A methionine that follows a pair of prolines is the most distinctive residue of this site on CheX, a chemotaxis protein from a Magnetococcales bacterium. The site is made mostly of strands, and the binder is a 91-residue miniprotein.

Target sequence: MIDSLLAALSEAVIEIAQTMLFIEIAVGPSRVQGELQNADVSAVVGYGGGLNGGLRLGGSLEVALRLAGALVGEPRIAWDQELEDAFGEMANMIAGGVQSRVEATLGPITLTPPMVIQGKNHQITGQQPSSRLCQDFEIDGVVFFCEIYFTLPA

Starting binder: MQFLIVAQTNDEKSIKKQKKYKKKLKKAKTLKEQKEVVKEYVKDAAKFLEENNVKGFYLSVTYDDEGKVKAKMGYADAEEFKKEAEKVLSQ

Here is the predicted structure of the unmutated complex.
Amino acid sequence: MIDSLLAALSEAVIEIAQTMLFIEIAVGPSRVQGELQNADVSAVVGYGGGLNGGLRLGGSLEVALRLAGALVGEPRIAWDQELEDAFGEMANMIAGGVQSRVEATLGPITLTPPMVIQGKNHQITGQQPSSRLCQDFEIDGVVFFCEIYFTLPA
Amino acid sequence: MQFLIVAQTNDEKSIKKQKKYKKKLKKAKTLKEQKEVVKEYVKDAAKFLEENNVKGFYLSVTYDDEGKVKAKMGYADAEEFKKEAEKVLSQ
């Protein structure tokens, strides 16, 4: 299951980068149960049903500006509500891409609306016991990441 | 202080309540007002989870005195959700 989630996540992010952002990205290292990732901006989408947990898109303010700017179609230098909404929508599209790739195996999955958090160098902890995976990506040598948290069966 | 808990369903009523909650929270100017909005939402969300015998996704976000974010996410039934909310609201 972890390998299929990592593959679904990478494929979803690559597809969205190409079709919606029109950017080239590189796939970086992945981690299972690694250290908590720090970010300046995170967008979170919850999963329920076939997968119980959440997806976090995160990175520095620099990379968040690049990603959100690409989605809105122009470079940006200052964070505002439009870019916040765009970053949340990116997370929503990634979460949907993962959903569509795993539902045949895991069963129907529901998503929350995206929620965006801004705060310098923050972490998001997960409820325990849980499983956690993280996939790094790069745009022009600048790293961003996606994490998936999911709970284990009782 | 910003406390955000979202109970996940496909249900349109639950989604509408989350949107109304977010609007009320933006209008709250003091910590006391923010806590009151959060308490009202927690009652409604926990009731929804219990009545439908379901679990929901939550994300709790608070800020310390220096403005640093403390955030936690999870998947909870009504009792777990109330416990998490009580921890945050007691700060």

All structures here are computed, and every verdict on binding is a prediction from a modelled interface, not a measurement.

At the start, the binder's second strand lays Phe57, Leu59 and Val61 on a largely nonpolar target surface that includes Val44, Met115 and Ile117. Its third strand pairs backbone to backbone with the target at Thr125 and Gln127. Each design modifies the current lead, which is initially this starting binder.

## Design 1: V6F

What happens when Val6, in the binder's first strand, becomes phenylalanine?

Result: Predicted binding is about the same, and the replacement is not kept. Valine only grazes the target's Thr112, and the larger ring finds no steady partner. Binder Val69 also loses its packing on target Ile117.

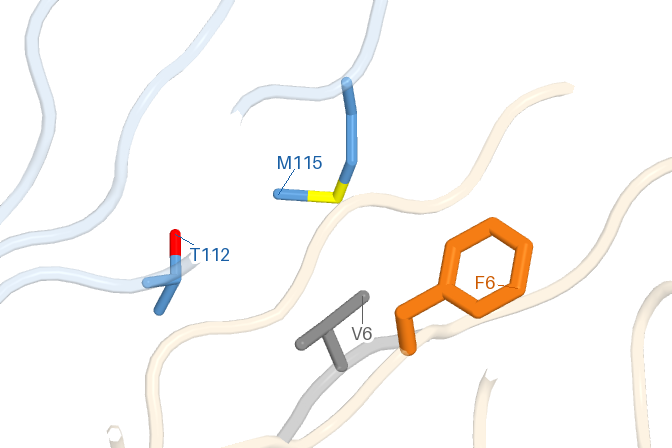
V6F near target Thr112 and Met115, with the old side chain gray, the new one orange and target residues blue. In every panel, a dashed line is a polar contact in that particular model; the text follows the consensus of the predictions, so the two can differ.

## Design 2: K68Y

How does tyrosine fare in place of Lys68, in the binder's third strand?

Result: This design is a comparable predicted binder, so the current lead stays. Lysine has no steady target contact, and tyrosine merely brushes the target's loop residue Lys120, apparently too lightly to matter.

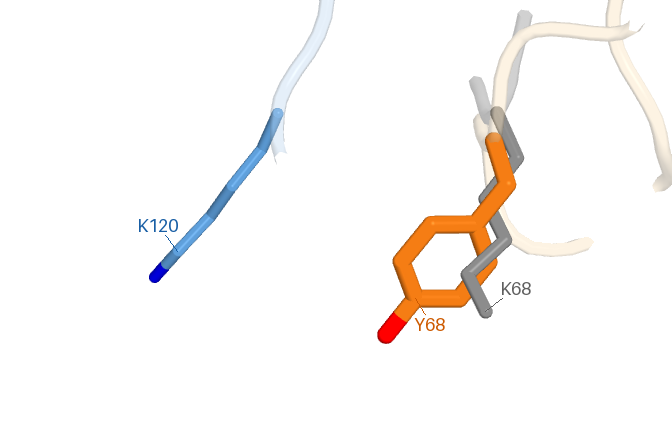
K68Y beside target Lys120.

## Design 3: M73K

Can lysine stand in for Met73, further along that strand?

Result: The design is a far poorer predicted binder and is dropped. Methionine packs against target Ile124 and Tyr149 while its backbone pairs with Thr125 and Gln127. With lysine, no reliable binding arrangement emerges. The side chains are similar in length, so the likely problem is burying a charge among hydrophobic neighbours.

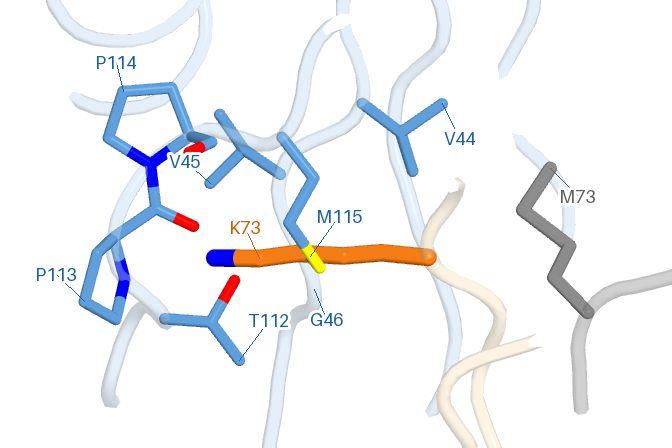
M73K laid onto the earlier design's pose, with target residues including Val44, Thr112 and Met115.

## Design 4: Y75N

What if the third strand's Tyr75 shrinks to asparagine?

Result: This is a better predicted binder, and it becomes the current lead. Tyrosine rests on target Gly48 and Asn52 and hydrogen-bonds to the latter. Asparagine instead hydrogen-bonds to the target backbone at Tyr47 and Gly53, keeping its own backbone bond to Gln127. A short amide probably suits the exposed backbone beside these glycines. Binder Gln8 also gains a bond to the backbone of target Pro113, though some packing elsewhere is lost.

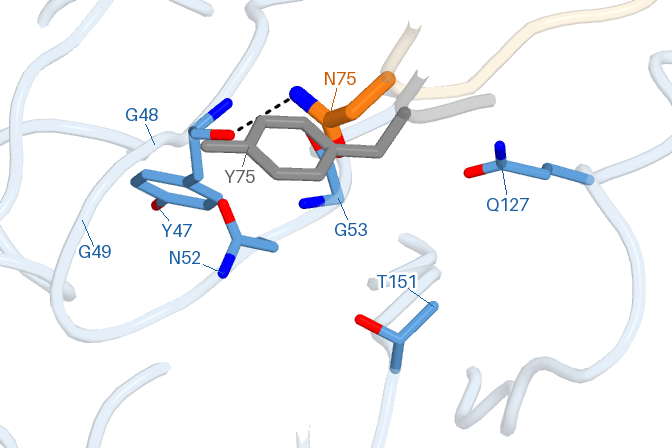
Y75N among target Tyr47, Asn52, Gly53 and Gln127.

## Design 5: Q2R

Does arginine in place of Gln2, early in the binder's first strand, make a difference?

Result: The prediction hardly moves, and the current lead stands. Neither side chain holds a contact with the target. A new hydrogen bond from the backbone of binder Gly74 to target Tyr149 brings no evident benefit.

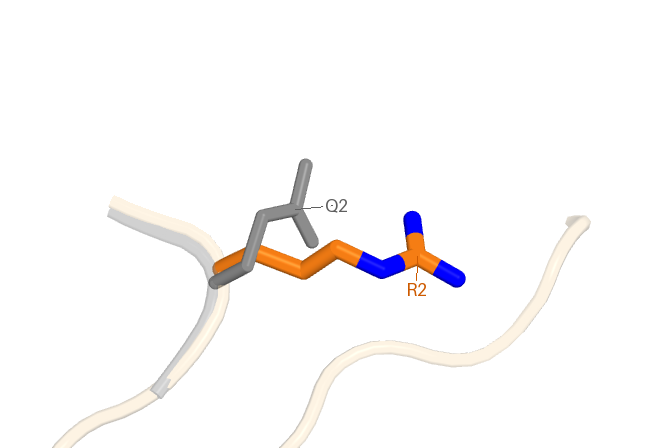
Q2R, with no target residue close enough to be drawn.

## Design 6: A71R

What follows when Ala71, in the binder's third strand, grows into arginine?

Result: A far poorer predicted binder emerges and is discarded. Alanine sits against target Ile124 and pairs with Thr125. Arginine keeps these contacts and reaches Ile117, but binder Val61 loses Ile117 and binder Val69 loses His122. The long, charged side chain seems to crowd its neighbours off a hydrophobic patch.

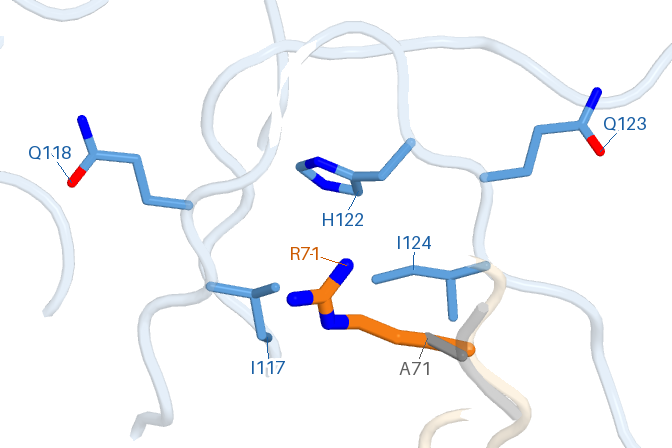
A71R near target Ile117, His122 and Ile124.

## Design 7: Q2R and V69A

How does Q2R do alongside trimming the third strand's Val69 to alanine?

Result: The pair makes a better predicted binder, and both replacements enter the current lead. Arg2 still has no steady contact, while Ala69 packs on target His122 as valine does. Binder Asn10 gains a hydrogen bond to the backbone of target Leu111, and binder Phe57 adds packing on Thr112 and Tyr149, although binder Ile15 loosens from Pro113. Since Q2R alone is neutral, the difference points to V69A, whose smaller size may let the strands settle.

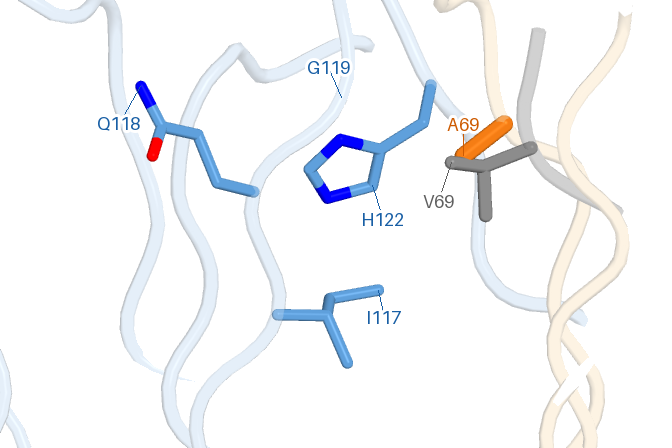
V69A near target Ile117, Gly119 and His122.

## Design 8: K72L

How does leucine compare with Lys72 in the binder's third strand?

Result: It gives a poorer predicted binder and is not adopted. Lysine skims target Ile124 and Thr125, whereas leucine packs on Thr125. However, binder Phe57 loses Tyr149, and hydrogen bonds from binder Tyr63 to target Gln118 and binder Gly74 to target Tyr149 disappear. The local gain may come at the cost of the wider fit.

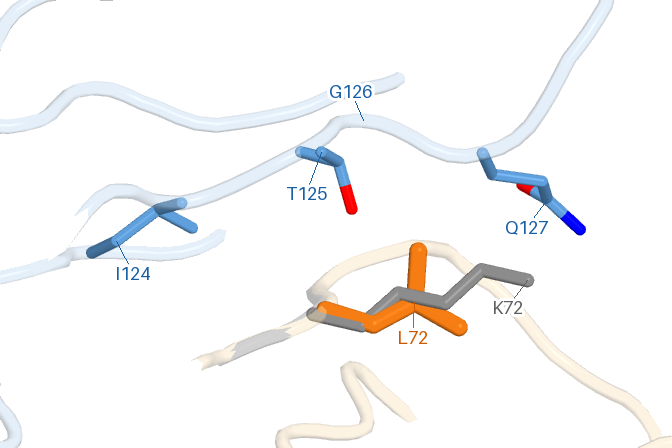
K72L beside target Ile124 and Thr125.

## Design 9: K68P

What does proline do in place of binder Lys68?

Result: This design is a poorer predicted binder, leaving the current lead in place. Lysine's faint touch on target Lys120 gives way to proline packing on Asn121, but binder Ala69 comes off His122. Proline restricts the backbone and lacks an amide hydrogen, which may distort this end of the strand.

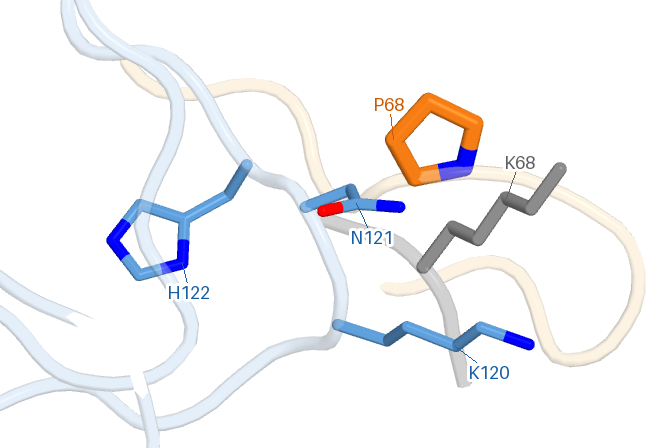
K68P near target Lys120, Asn121 and His122.

## Design 10: V6F and D11S

What comes of combining V6F with serine at Asp11, in a binder loop?

Result: The combination is a poorer predicted binder and is set aside. Either residue at position 6 packs on target Met115, and neither at position 11 holds a contact. Binder Asn10 loses its bond to target Leu111, despite gains that include a salt bridge from binder Lys22 to target Glu84. The two replacements' effects cannot be separated.

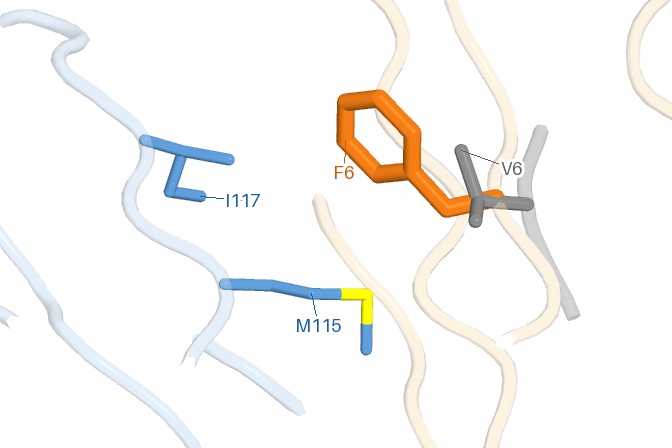
V6F from this pair, near target Met115 and Ile117.

## Design 11: V6F and T62D

And if V6F is paired with aspartate at Thr62, in the binder's second strand?

Result: The outcome is a poorer predicted binder, and neither replacement is kept. Phe6 rests on target Met115 as valine does, and position 62 has no steady contact either way. Binder Ile15 regains Pro113, but binder Asn10 and Asn75 lose their bonds to the target backbone at Leu111 and Tyr47, respectively. Either replacement could be responsible.

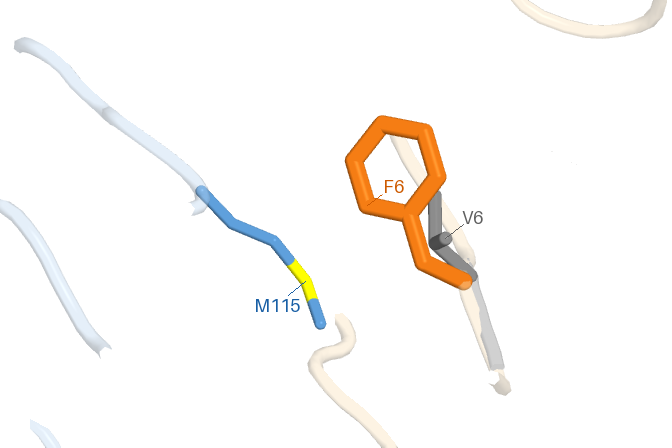
V6F from this pair, beside target Met115.

## Design 12: Y58W

Does tryptophan at Tyr58, in the binder's second strand, change things?

Result: It is an equivalent predicted binder, so the current lead remains. Tyrosine scarcely reaches target Gln127, while tryptophan both packs on it and hydrogen-bonds to it. Neighbouring binder Phe57 loses Thr112, however, and the changes may cancel.

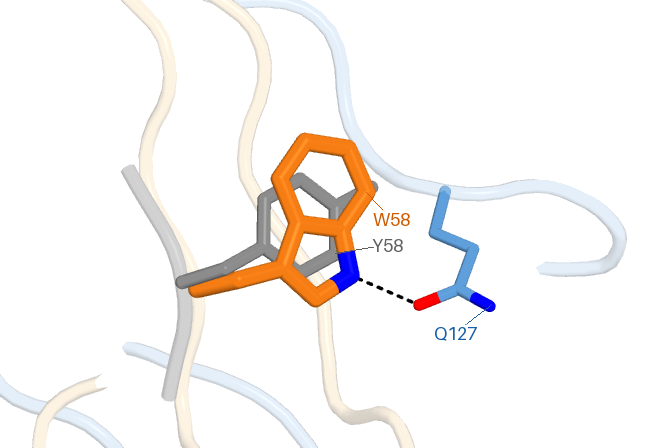
Y58W beside target Gln127.

## Design 13: V6F and I15T

How does V6F fare with threonine at Ile15, in the binder's first helix?

Result: Together they yield a poorer predicted binder, which is not pursued. Position 6 stays on target Met115, and position 15 grazes Pro113 before and after. Binder Leu59 gains Ile124, but binder Asn75 loses its bonds to the target backbone at Tyr47 and Gly53. All three pairs containing V6F shed hydrogen bonds to the target backbone, though none isolates the cause.

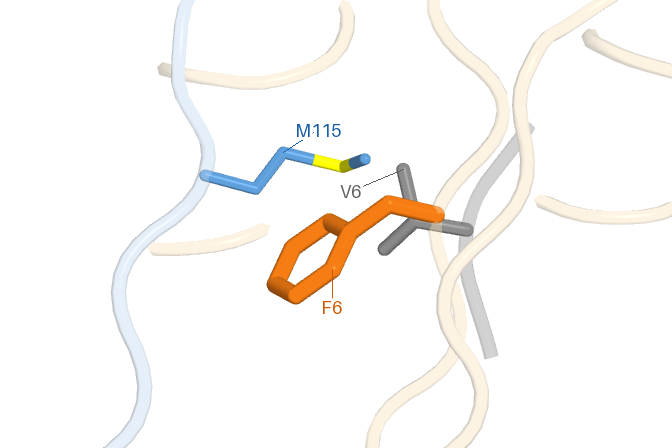
V6F from this pair, next to target Met115.

## Design 14: E80P

What happens with proline at Glu80, in the binder's third helix?

Result: The design is a far poorer predicted binder and is abandoned. Glutamate has no steady contact, proline just brushes target Gln127, and binder Phe57 loses Tyr149. These small changes hardly explain so large a drop. Proline may disturb the helix and thus the binder's fold.

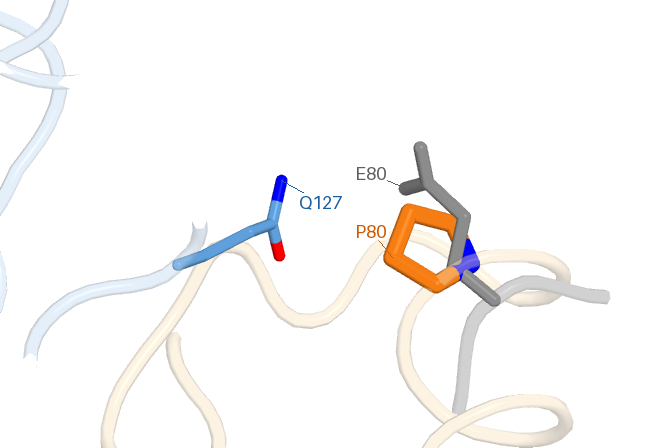
E80P near target Gln127.

## Design 15: K68Y

What does K68Y do now that the binder carries Arg2, Ala69 and Asn75?

Result: Here it produces a better predicted binder and joins the current lead. Where lysine only grazes target Lys120, tyrosine packs on both Lys120 and Asn121. Binder Ala69 also gains packing on Gly119 and backbone pairing with Lys120. The same replacement is neutral in the starting binder, so the intervening changes, perhaps Ala69 next door, seem to let the ring reach this loop.

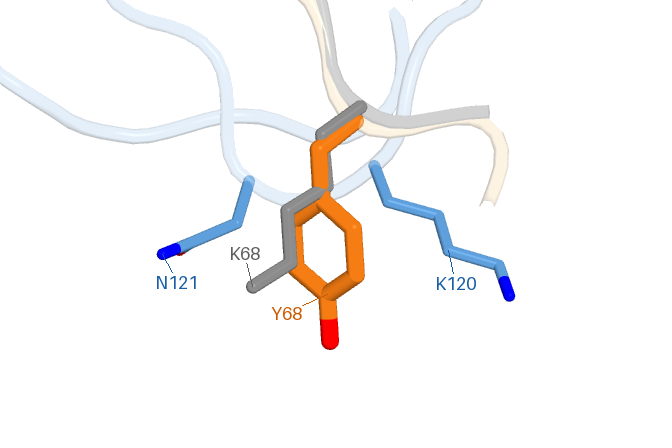
K68Y beside target Lys120 and Asn121.

## Design 16: K70I

How does isoleucine do at Lys70, in the binder's third strand?

Result: A far poorer predicted binder results, and the current lead holds. Both side chains make only glancing contact with target Gln123. Yet binder Ala69 loses its hold on Gly119 and Lys120, and binder Asn75 loses a hydrogen bond to target Asn52. The branched side chain may shift the strand, though its own contacts do not show how.

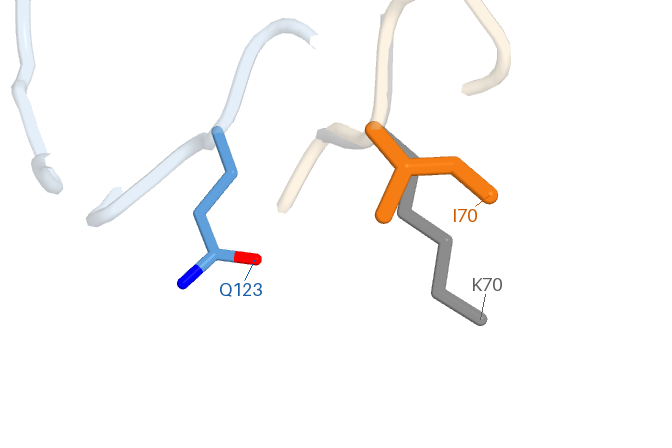
K70I beside target Gln123.

## Design 17: T9F

What if Thr9, in the loop after the binder's first strand, becomes phenylalanine?

Result: This is a far poorer predicted binder and is not retained. Threonine lightly touches target Thr112 and Pro113, while phenylalanine has no steady partner. Binder Phe57 and Met73 pick up target Gly53 and Gly54, respectively, but Ala69 loses Gly119 and Lys120, and Asn75 loses Asn52. The bulky ring may nudge the whole binder out of position.

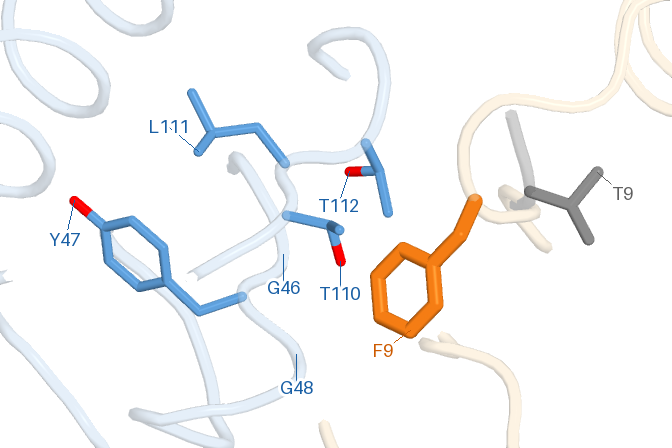
T9F near target Gly46, Leu111 and Thr112.

## What this target wants

Design 15 is the best overall. It carries Q2R, K68Y, V69A and Y75N and is a far better predicted binder than the start, with a confidently modelled interface.

Final binder: MRFLIVAQTNDEKSIKKQKKYKKKLKKAKTLKEQKEVVKEYVKDAAKFLEENNVKGFYLSVTYDDEGYAKAKMGNADAEEFKKEAEKVLSQ

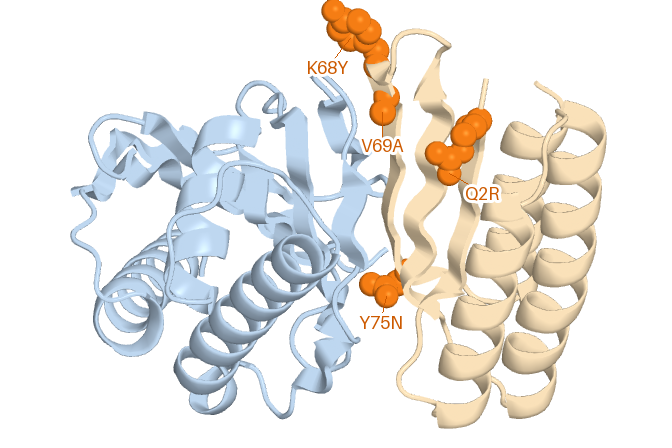
The final complex, with the target pale blue, the binder pale orange and side chains that differ from the start as orange spheres.

The predictions favor a binder strand that pairs with the target backbone at Lys120, Gln123, Thr125 and Gln127. Along it, they favor tyrosine at 68 against the target's Lys120 loop, small alanines at 69 and 71, hydrophobic methionine at 73 against Ile124 and Tyr149, and asparagine at 75 to bond with Tyr47, Asn52 and Gly53.

Beside that strand, binder Val6, Phe57, Leu59 and Val61 cover the nonpolar surface around target Val44, Met115 and Ile117. Binder Gln8, Asn10 and Tyr63 add hydrogen bonds to the target backbone. Of these supporting positions, only 6 is varied, and phenylalanine there shows no predicted advantage.

The predictions disfavor long, charged side chains at binder positions 71 and 73, proline at 68 or 80, phenylalanine at 9, and the hydrophobic replacements tried at Lys70 and Lys72. A new local contact appears to help only when the rest of the interface stays seated.